# Antibody variants against an acyl carrier protein

The target is an acyl carrier protein from Actinomycetes: MRTEHTNVSDHTAALIEIWCEVLEEADLDETSDLFENGATSLDVLKIVARVYDVLGVDLRPREVFTHASPQSLLAYIETSHA

The starting antibody Fv, numbered sequentially along each chain, is: VH: QVQLQESGPGLVKPSETLSLTCTVSGFSISVHRLHWVRQAPGKGLEWLGVIYGWGKTKYNTPFTSRLTISVDTSKNQFSLKLSSVTAADTAVYYCARFRIYDPGHWGQGTLVTVSS VL: EIVLTQSPDFQSVTPKEKVTITCRASQSVRNNLHWYQQKPDQSPKLLIKHATTLLSGIPSRFSGSGSGTDFTLTINSLEAEDAATYYCQQTKKWPLTFGQGTKLEIK

A model of the two together, with the target as the first chain:
């Protein structure tokens, strides 16, 4: 399900919250790298699923591996899925 | 600007359910997480739980059997229900959004008294 | 659960004096420690985030220091308006927790 009326700052916030949810951390930010924060390959799959559920964007796991922080993934999404 | 405002009954009878709503403006709750915190008169702050706009929750351990937090994204509102209340649940209840890179945003708080 | 213990619980202070409040965490929270000020009948107000970062609009007499388990809030020259209760909060792990509070009064 896609959210309506989401702007760029809302997309950054959503990705940060997805990172926090999946990694079970309360306090991450837009620069937080998955692997510096102990993410497993299962966590990457959870992120792919949650990004689809929240933002309606269908990512491959490789794209999350390559763009492992909220800000880098959002930049990729905005250039690739506009 | 971000605003949060608590609403609900100020008086609840023992053994009944305390029910509060937080109405949010200035941002969409569908992509954020939102918190409930309470403060008994003259006491410190106690974190109750959090909900993500898409429905996932986490509750503080003492409340896992009594607390339900829910969200209604169409109304930009989220709610608290606390069942089987006693006088120990008398407190000011706050809704809040705390994010590390934004100033914390708290509602003004609403006092709920549990009394016969 | 991470327990935050503040010291002192209460302090009565003369204006212009330096005030130091400590917060000790039962395990490392790295820099995910924040300080709030709460005046009577008001919501908590965030003063300092991430142990040391002063929020915009907060007077420069407030500062924060520490990391890991030991943290300090300092008010370098107390003003009458600083009479309040101060809380530390950790956001490293669920559940989020607050210190028990430190009440400052002005002599």
């Amino acid at each position: 399900m896609r959210t309506e009326h989401t702007n760029v700052s809302d997309h950054t916030a959503a990705l940060i919250e997805i990172w926090c949810e999946v990694l079970e951390e309360a306090d991450l930010d837009e620069t937080s790298d998955l692997f510096e924060n102990g993410a497993t390959s299962l966590d990457v799959l959870k992120i792919v699923a949650r990004v689809y559920d929240v933002l309606g964007v269908d990512l491959r796991p490789r794209e999350v591996f390559t763009h492992a922080s909220p800000q880098s993934l959002l930049a990729y999404i905005e250039t690739s899925h506009a | 600007q971000v605003q949060l405002q608590e609403s609900g009954p100020g008086l609840v009878k023992p053994s009944e359910t305390l029910s509060l709503t937080c109405t949010v403006s200035g941002f969409s709750i569908s992509v954020h997480r939102l918190h409930w915190v309470r403060q008994a008169p003259g006491k410190g702050l106690e974190w109750l739980g959090v909900i993500y706009g898409w429905g996932k929750t986490k509750y503080n351990t003492p409340f896992t059997s009594r607390l339900t937090i829910s969200v209604d994204t169409s109304k930009n509102q989220f709610s608290l229900k606390l069942s089987s209340v006693t006088a120990a649940d008398t407190a000011v209840y706050y809704c809040a959004r705390f994010r590390i890179y934004d100033p914390g945003h708290w509602g003004q708080g609403t006092l709920v008294t549990v009394s016969s | 659960e991470i327990v935050l213990t503040q010291s002192p619980d209460f302090q009565s202070v003369t204006p212009k004096e330096k005030v130091t409040i400590t917060c000790r965490a039962s395990q490392s929270v790295r820099n995910n420690l924040h300080w709030y000020q709460q005046k009577p009948d008001q919501s908590p107000k965030l003063l300092i985030k991430h142990a040391t970062t002063l929020l915009s609009g907060i007077p420069s007499r407030f500062s924060g220091s520490g990391s890991g388990t030991d943290f300090t809030l300092t008010i370098n020259s107390l003003e009458a308006e600083d009479a309040a209760t101060y809380y530390c909060q950790q956001t490293k792990k669920w559940p989020l927790t607050f210190g028990q509070g430190t009440k400052l009064e002005i002599k």

All structures and binding outcomes here are computed predictions, and none comes from an experiment.

## The VH and VL binding loops

Trial 1. What follows from VH Tyr52 to Gln, VH Ile100 to Arg and VL Trp94 to Ser, in CDR-H2, CDR-H3 and CDR-L3? The starting design has no reliable placement on the target, so its contacts are unknown.

Result: The variant is less likely to bind, by the model, and the start remains the running best. Losing aromatic surface may matter, but no dependable pose emerges to explain it.

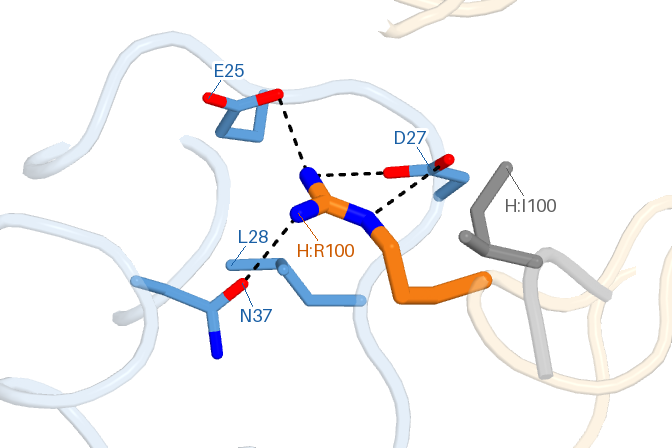
VH Ile100 to Arg, with the old binder laid onto the new pose, shows the old side chain in gray, the new in orange, and target Glu25, Asp27, Leu28 and Asn37 in blue. These views use one predicted model apiece and draw its polar contacts as dashes; the discussion ignores those that don't recur across predictions.

Trial 2. How does the design fare with VH Ser28 to Arg and VH Arg33 to Ile, which move a positive charge along CDR-H1, plus VL Leu96 to Tyr in CDR-L3?

Result: The model rates it less likely to bind. Its placement stays uncertain, and no single edit can be blamed.

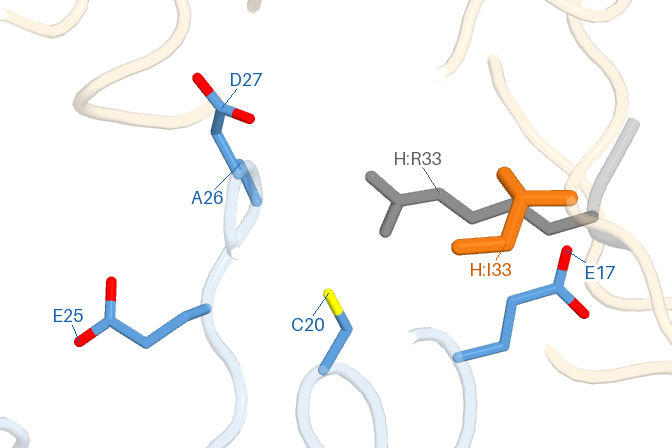
VH Arg33 to Ile is shown with target Glu17, Cys20 and Glu25 through Asp27.

Trial 3. What if side chains shrink in CDR-H1, CDR-H2 and CDR-L1, through VH Arg33 to Ser, VH Tyr52 to Leu and VL Asn32 to Gly?

Result: Binding is predicted to be less likely, with no trustworthy contacts to say why.

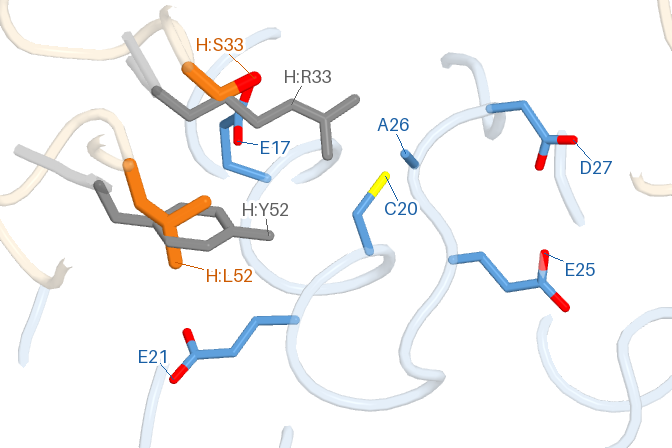
VH Arg33 to Ser and VH Tyr52 to Leu appear with target Glu17, Cys20, Glu21 and Glu25 through Asp27.

Trial 4. What comes of VH Arg99 to Lys and VH Tyr101 to Glu in CDR-H3, with VL Thr91 to Asn in CDR-L3?

Result: By the model, this variant is less likely to bind. A new carboxylate may suit such an acidic target poorly, though the pose is unresolved.

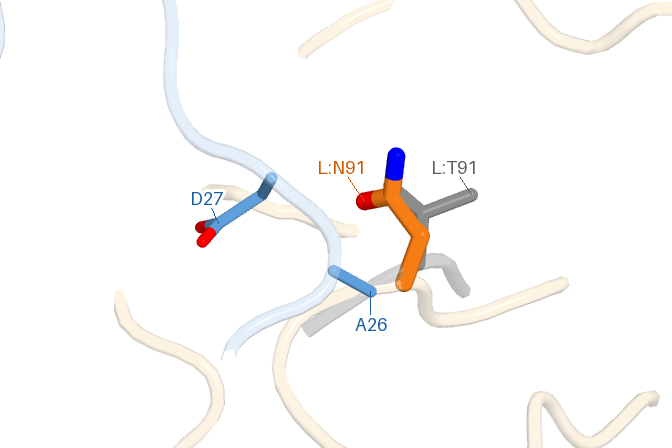
VL Thr91 to Asn is drawn with target Ala26 and Asp27.

Trial 5. How do the hydrophobic replacements VH Lys56 to Phe, in CDR-H2, and VL Thr91 to Val fare?

Result: They leave the design less likely to bind in the model, and still without a settled pose. The lost positive charge is one possible cause.

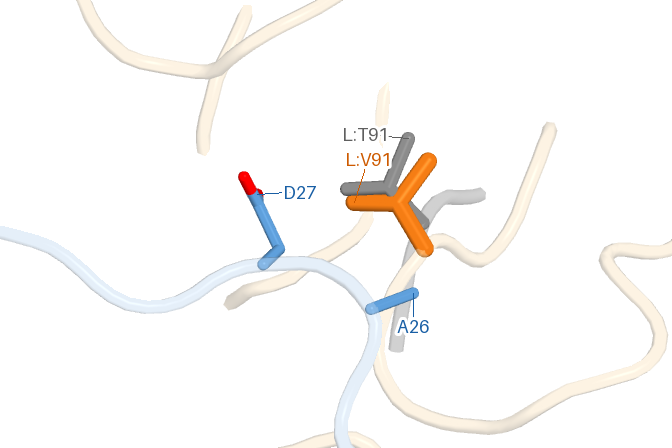
VL Thr91 to Val is shown with target Ala26 and Asp27.

Trial 6. What about VH His32 to Trp in CDR-H1, together with VH Lys56 to Tyr and VL Leu96 to Glu?

Result: The predicted chance of binding falls. A more negative binder could be repelled by the target, but there is no firm structure to check.

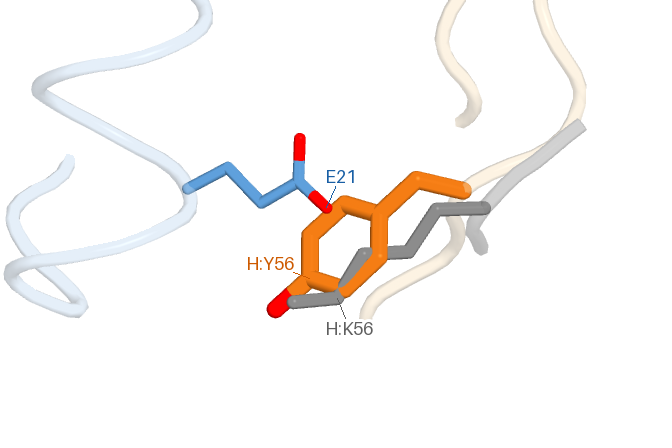
VH Lys56 to Tyr appears with target Glu21.

Trial 7. What is the effect of the conservative edits VH Val31 to Ile in CDR-H1, VL Asn32 to Gln and VL Leu96 to Val?

Result: The model finds binding less likely. The pose is too uncertain to suggest a reason.

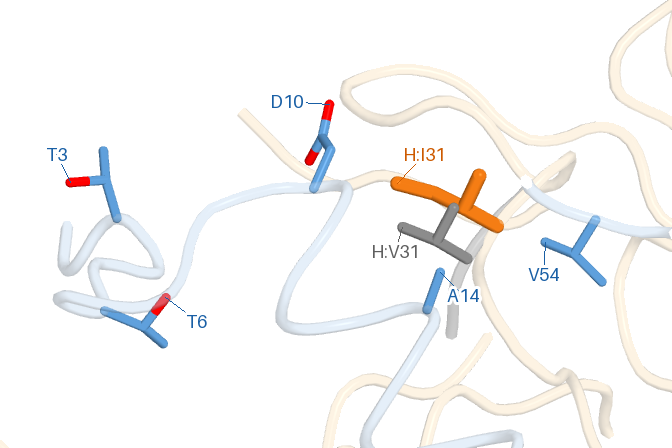
VH Val31 to Ile is drawn with target Thr3, Thr6, Asp10, Ala14 and Val54.

Trial 8. What does VL Trp94 to Lys do alone, exchanging a broad ring for a flexible, positive side chain?

Result: This design is less likely to bind, by the model, and cannot be placed reliably. Added positive charge is apparently not enough, and the position may prefer a ring.

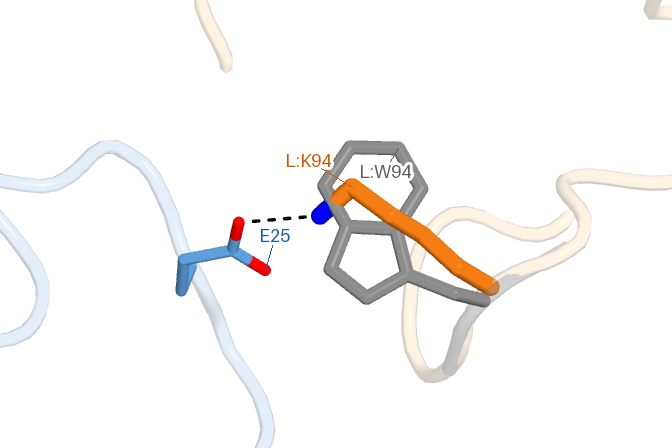
VL Trp94 to Lys is shown with target Glu25, the old binder laid onto the new pose.

## CDR-H1 and its surroundings

Trial 9. How does VH Arg33 to Tyr fare, replacing a long, charged side chain of unknown contacts with an aromatic one?

Result: Binding becomes less likely in the model. No clear pose forms, so simply removing the charge seems insufficient.

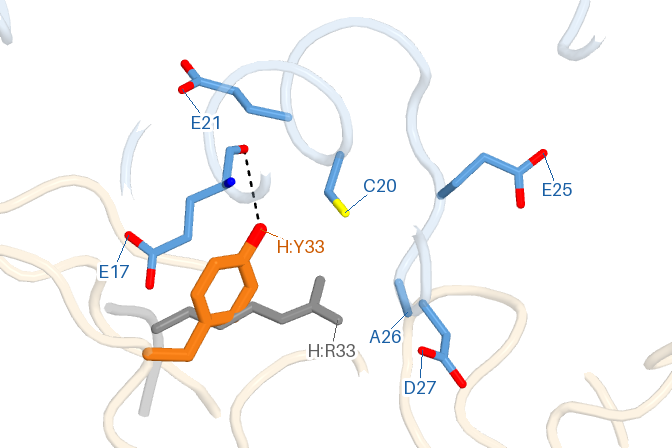
VH Arg33 to Tyr appears with target Glu17, Cys20, Glu21 and Glu25 through Asp27.

Trial 10. How does VH Arg33 to Ser fare, replacing the same side chain with a short, polar one?

Result: The design is far more likely to bind, by the model, and becomes the running best. It now has a defined pose, in which VH Ser33 hydrogen-bonds to target Glu17 through both backbone and side chain. A small residue probably lets the loop approach the target helix where Arg or Tyr would crowd it. Trial 3 contains this same edit, so one or both of its companions there appear to cancel the benefit.

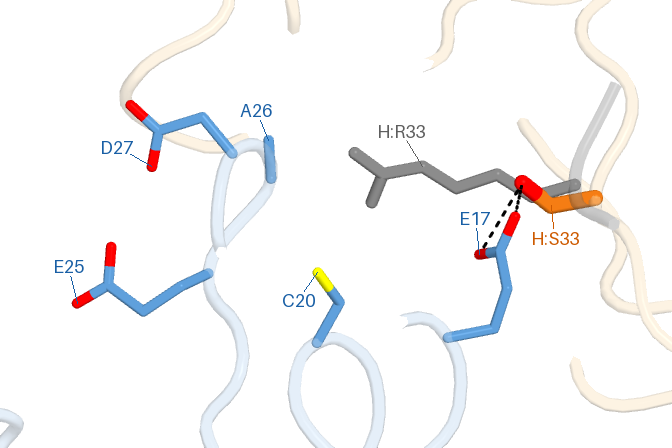
VH Arg33 to Ser is drawn with target Glu17, Cys20 and Glu25 through Asp27.

Trial 11. VH Ser33 hydrogen-bonds to target Glu17, and VH Tyr52 rests against target Glu17 and Glu21. What happens with VH Ser33 to Lys and VH Tyr52 to Thr?

Result: The model makes binding far less likely, and the defined pose is lost. Renewed bulk at VH position 33, removal of the ring, or both could be responsible.

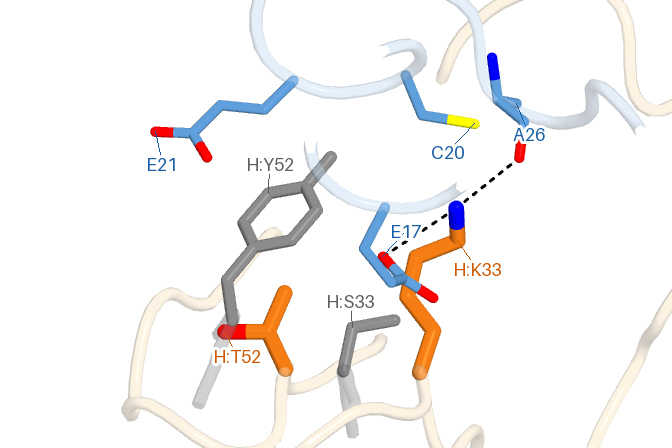
VH Ser33 to Lys and VH Tyr52 to Thr are shown with target Glu17, Cys20, Glu21 and Ala26.

## CDR-L3 and the target's acidic loop

Trial 12. VL Trp94 lies against target Glu24, Glu25 and Ala26, while VL Leu96 only grazes that alanine. What follows from VL Trp94 to Glu and VL Leu96 to Lys?

Result: The variant is predicted to be far less likely to bind and no longer has a dependable placement. Plausibly, the glutamate gives up packing and faces like charges, or the lysine fits poorly beside target Ala26.

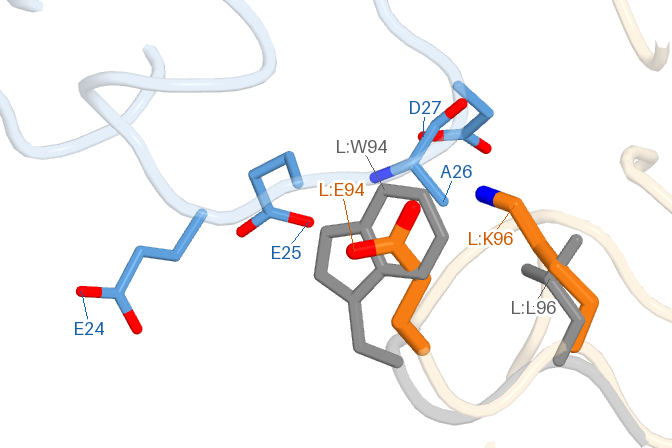
VL Trp94 to Glu and VL Leu96 to Lys appear with target Glu24 through Asp27, the variant laid onto the earlier design's pose.

Trial 13. VL Lys92 forms a salt bridge with target Glu25, within the stretch that VL Trp94 covers. What follows from VL Lys92 to Arg and VL Trp94 to Phe?

Result: By the model, binding is more likely, and both edits join the running best. VL Arg92 keeps the salt bridge and VL Phe94 covers the same target residues, although VL Lys93 loses its bridge to target Glu25. The new shapes may fit better, but the contacts do not explain the gain or assign it to either edit.

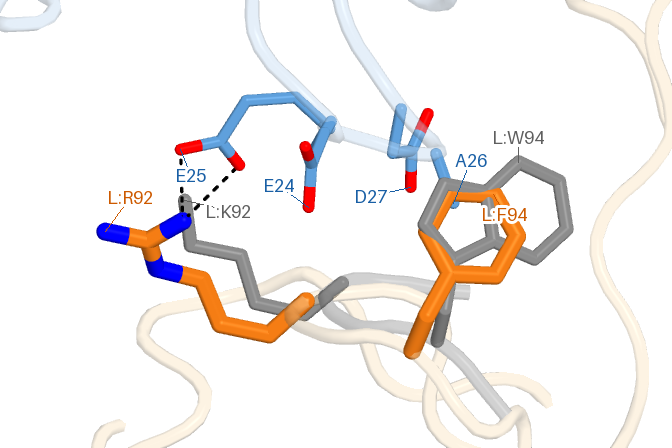
VL Trp94 to Phe and VL Lys92 to Arg are drawn with target Glu24 through Asp27.

## Along the target helix and adjoining loop

Trial 14. In the running best, VH Tyr52 leans on target Glu21. What does VH Tyr52 to Phe do, removing only the hydroxyl?

Result: It makes the design less likely to bind, by the model, even though the ring touches target Glu17, Cys20 and Glu21. The hydroxyl probably suits this polar surface better than a bare ring edge does.

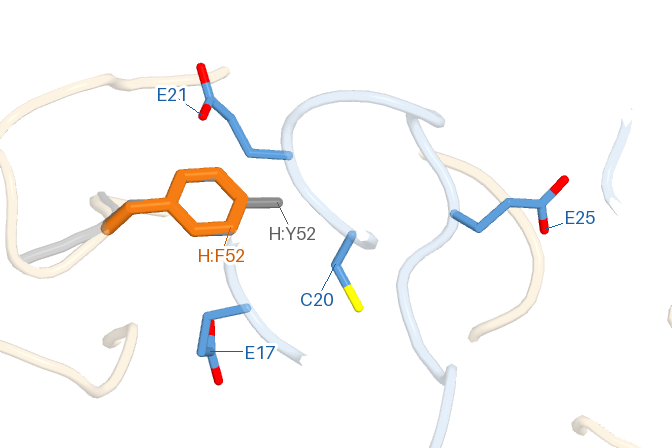
VH Tyr52 to Phe is shown with target Glu17, Cys20, Glu21 and Glu25.

Trial 15. VH Lys58, in CDR-H2, makes a salt bridge with target Glu24. How does VH Lys58 to Phe compare?

Result: The model finds it about as likely to bind, so the running best stands. The ring lies against target Glu21 and Glu24, and VL Arg30 gains a hydrogen bond to target Asn37. These contacts may roughly repay the lost salt bridge.

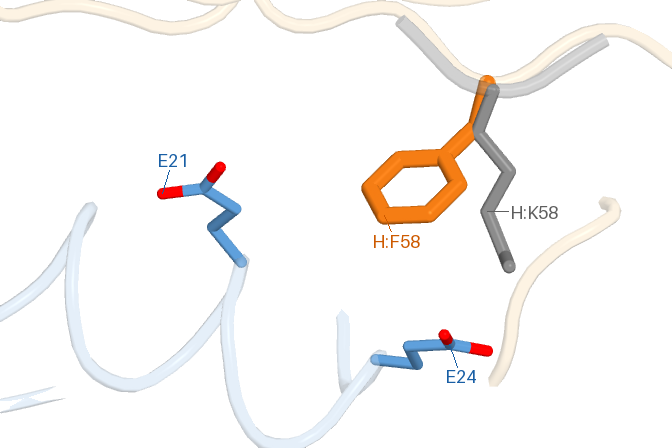
VH Lys58 to Phe appears with target Glu21 and Glu24.

Trial 16. VH Lys58 pairs with target Glu24, VH Ile100 just brushes target Leu28, and VL Asn32 sits against target Asp27. What comes of combining VH Lys58 to Phe, VH Ile100 to His and VL Asn32 to Ser?

Result: The combination is more likely to bind, by the model, and all three edits enter the running best. VH Phe58 again meets target Glu21 and Glu24. VH His100 hydrogen-bonds to the backbone and side chain of target Asp27 and contacts target Leu28 and Asp29. VL Ser32 both touches and hydrogen-bonds to target Asp27.

Elsewhere, hydrogen bonds form from VH Tyr52 to the backbone of target Glu21, from VL Arg30 to target Asn37, and between the backbones of VL Thr91 and target Ala26. VL His34 and VL Thr91 each give up a hydrogen bond to target Asp27, and the threonine also loses its packing there.

Since VH Phe58 alone is neutral, the new polar partners for target Asp27 are a likely source of the gain, though neither is tested separately.

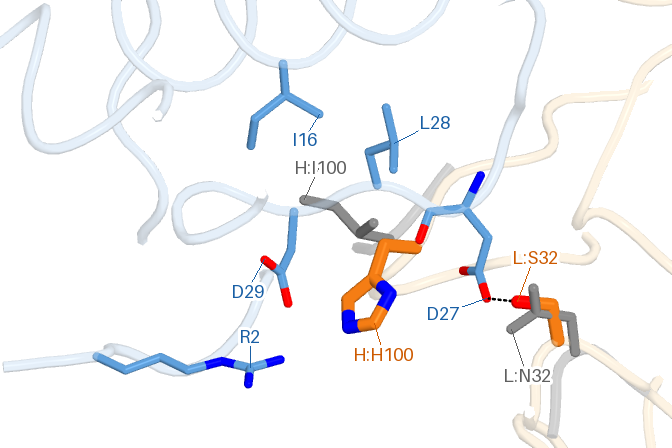
VH Ile100 to His and VL Asn32 to Ser are drawn with target Arg2, Ile16, Asp27, Leu28 and Asp29.

Trial 17. VH Lys56 lies alongside target Glu21. What is the effect of VH Lys56 to Leu, an uncharged, branched replacement?

Result: The predicted likelihood of binding drops steeply. Leucine still touches target Glu21, but VH Ser33 loses its backbone hydrogen bond to target Glu17. The lysine's charge may help seat VH on the acidic helix even without a salt bridge. That would fit trials 5 and 6, where Phe and Tyr replace it alongside other edits.

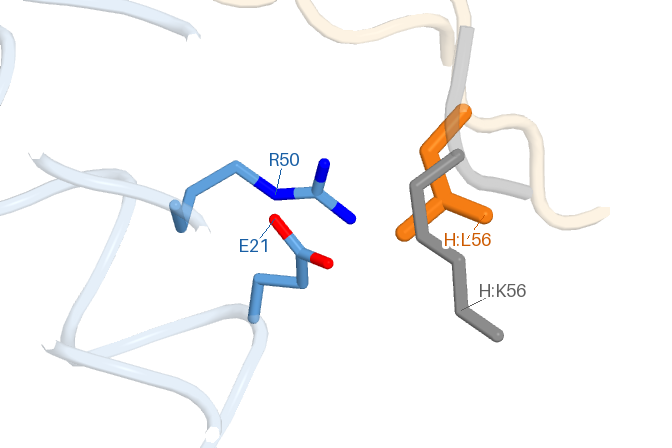
VH Lys56 to Leu is shown with target Glu21 and Arg50.

Trial 18. The backbone of VL Thr91 hydrogen-bonds to the backbones of target Ala26 and Asp27. What happens with VL Thr91 to Arg?

Result: Binding is about equally likely in the model, and the edit is not carried forward. VL Arg91 keeps the backbone bond only to target Ala26, while packing against target Ala26 and Asp27. VL His34 regains a hydrogen bond to target Asp27 as VH His100 loses one, and VL Phe94 loses contact with target Ala26. The gains and losses seem to cancel.

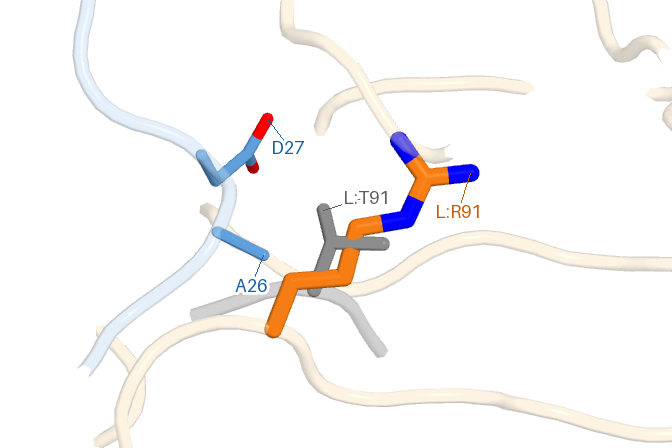
VL Thr91 to Arg appears with target Ala26 and Asp27.

## The whole interface

The best design overall is that of trial 16, which the model rates far more likely to bind than the start and places on the target with confidence. In VH it carries Arg33 to Ser, Lys58 to Phe and Ile100 to His. In VL it carries Asn32 to Ser, Lys92 to Arg and Trp94 to Phe.

Its sequence is: VH: QVQLQESGPGLVKPSETLSLTCTVSGFSISVHSLHWVRQAPGKGLEWLGVIYGWGKTFYNTPFTSRLTISVDTSKNQFSLKLSSVTAADTAVYYCARFRHYDPGHWGQGTLVTVSS VL: EIVLTQSPDFQSVTPKEKVTITCRASQSVRNSLHWYQQKPDQSPKLLIKHATTLLSGIPSRFSGSGSGTDFTLTINSLEAEDAATYYCQQTRKFPLTFGQGTKLEIK

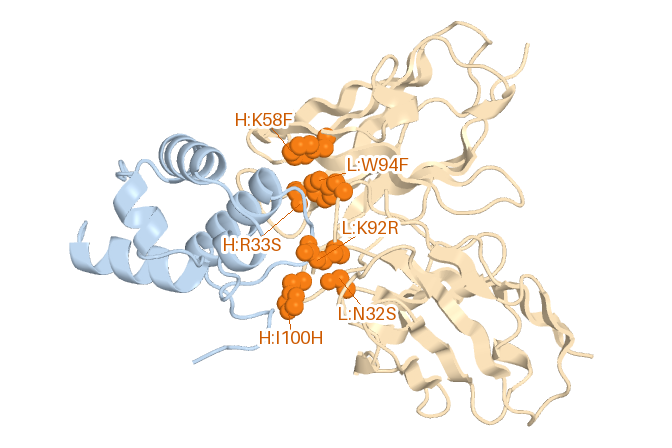
The whole final complex shows the target in pale blue and the binder in pale orange, with side chains that differ from the start as orange spheres.

At the target helix bearing Glu17 and Glu21, the predictions favor a small hydrogen-bonding residue at VH position 33, tyrosine over phenylalanine at VH position 52, and lysine at VH position 56. VH Trp54, never edited, spreads across target Glu17, Ile18, Glu21, Arg50 and Val54. VH position 58 accepts either lysine or phenylalanine.

Along the target's acidic loop, they favor an aromatic ring at VL position 94 over target Glu24 through Ala26, and a positive residue at VL position 92 facing target Glu25. Polar side chains surround target Asp27, supplied by VH His100, VL Ser32 and VL His50. VL position 91 grips the loop through its backbone, and VH Tyr101 extends the interface to target Val8, Asp29 and Glu30.

The predictions disfavor bulk at VH position 33, a hydrophobic replacement for VH Lys56, and loss of the ring at VL position 94. New acidic residues also look unfavorable, although they appear only alongside other edits. Yet positive charge is no general remedy for this acidic target: the one large predicted gain comes from replacing an arginine with a serine.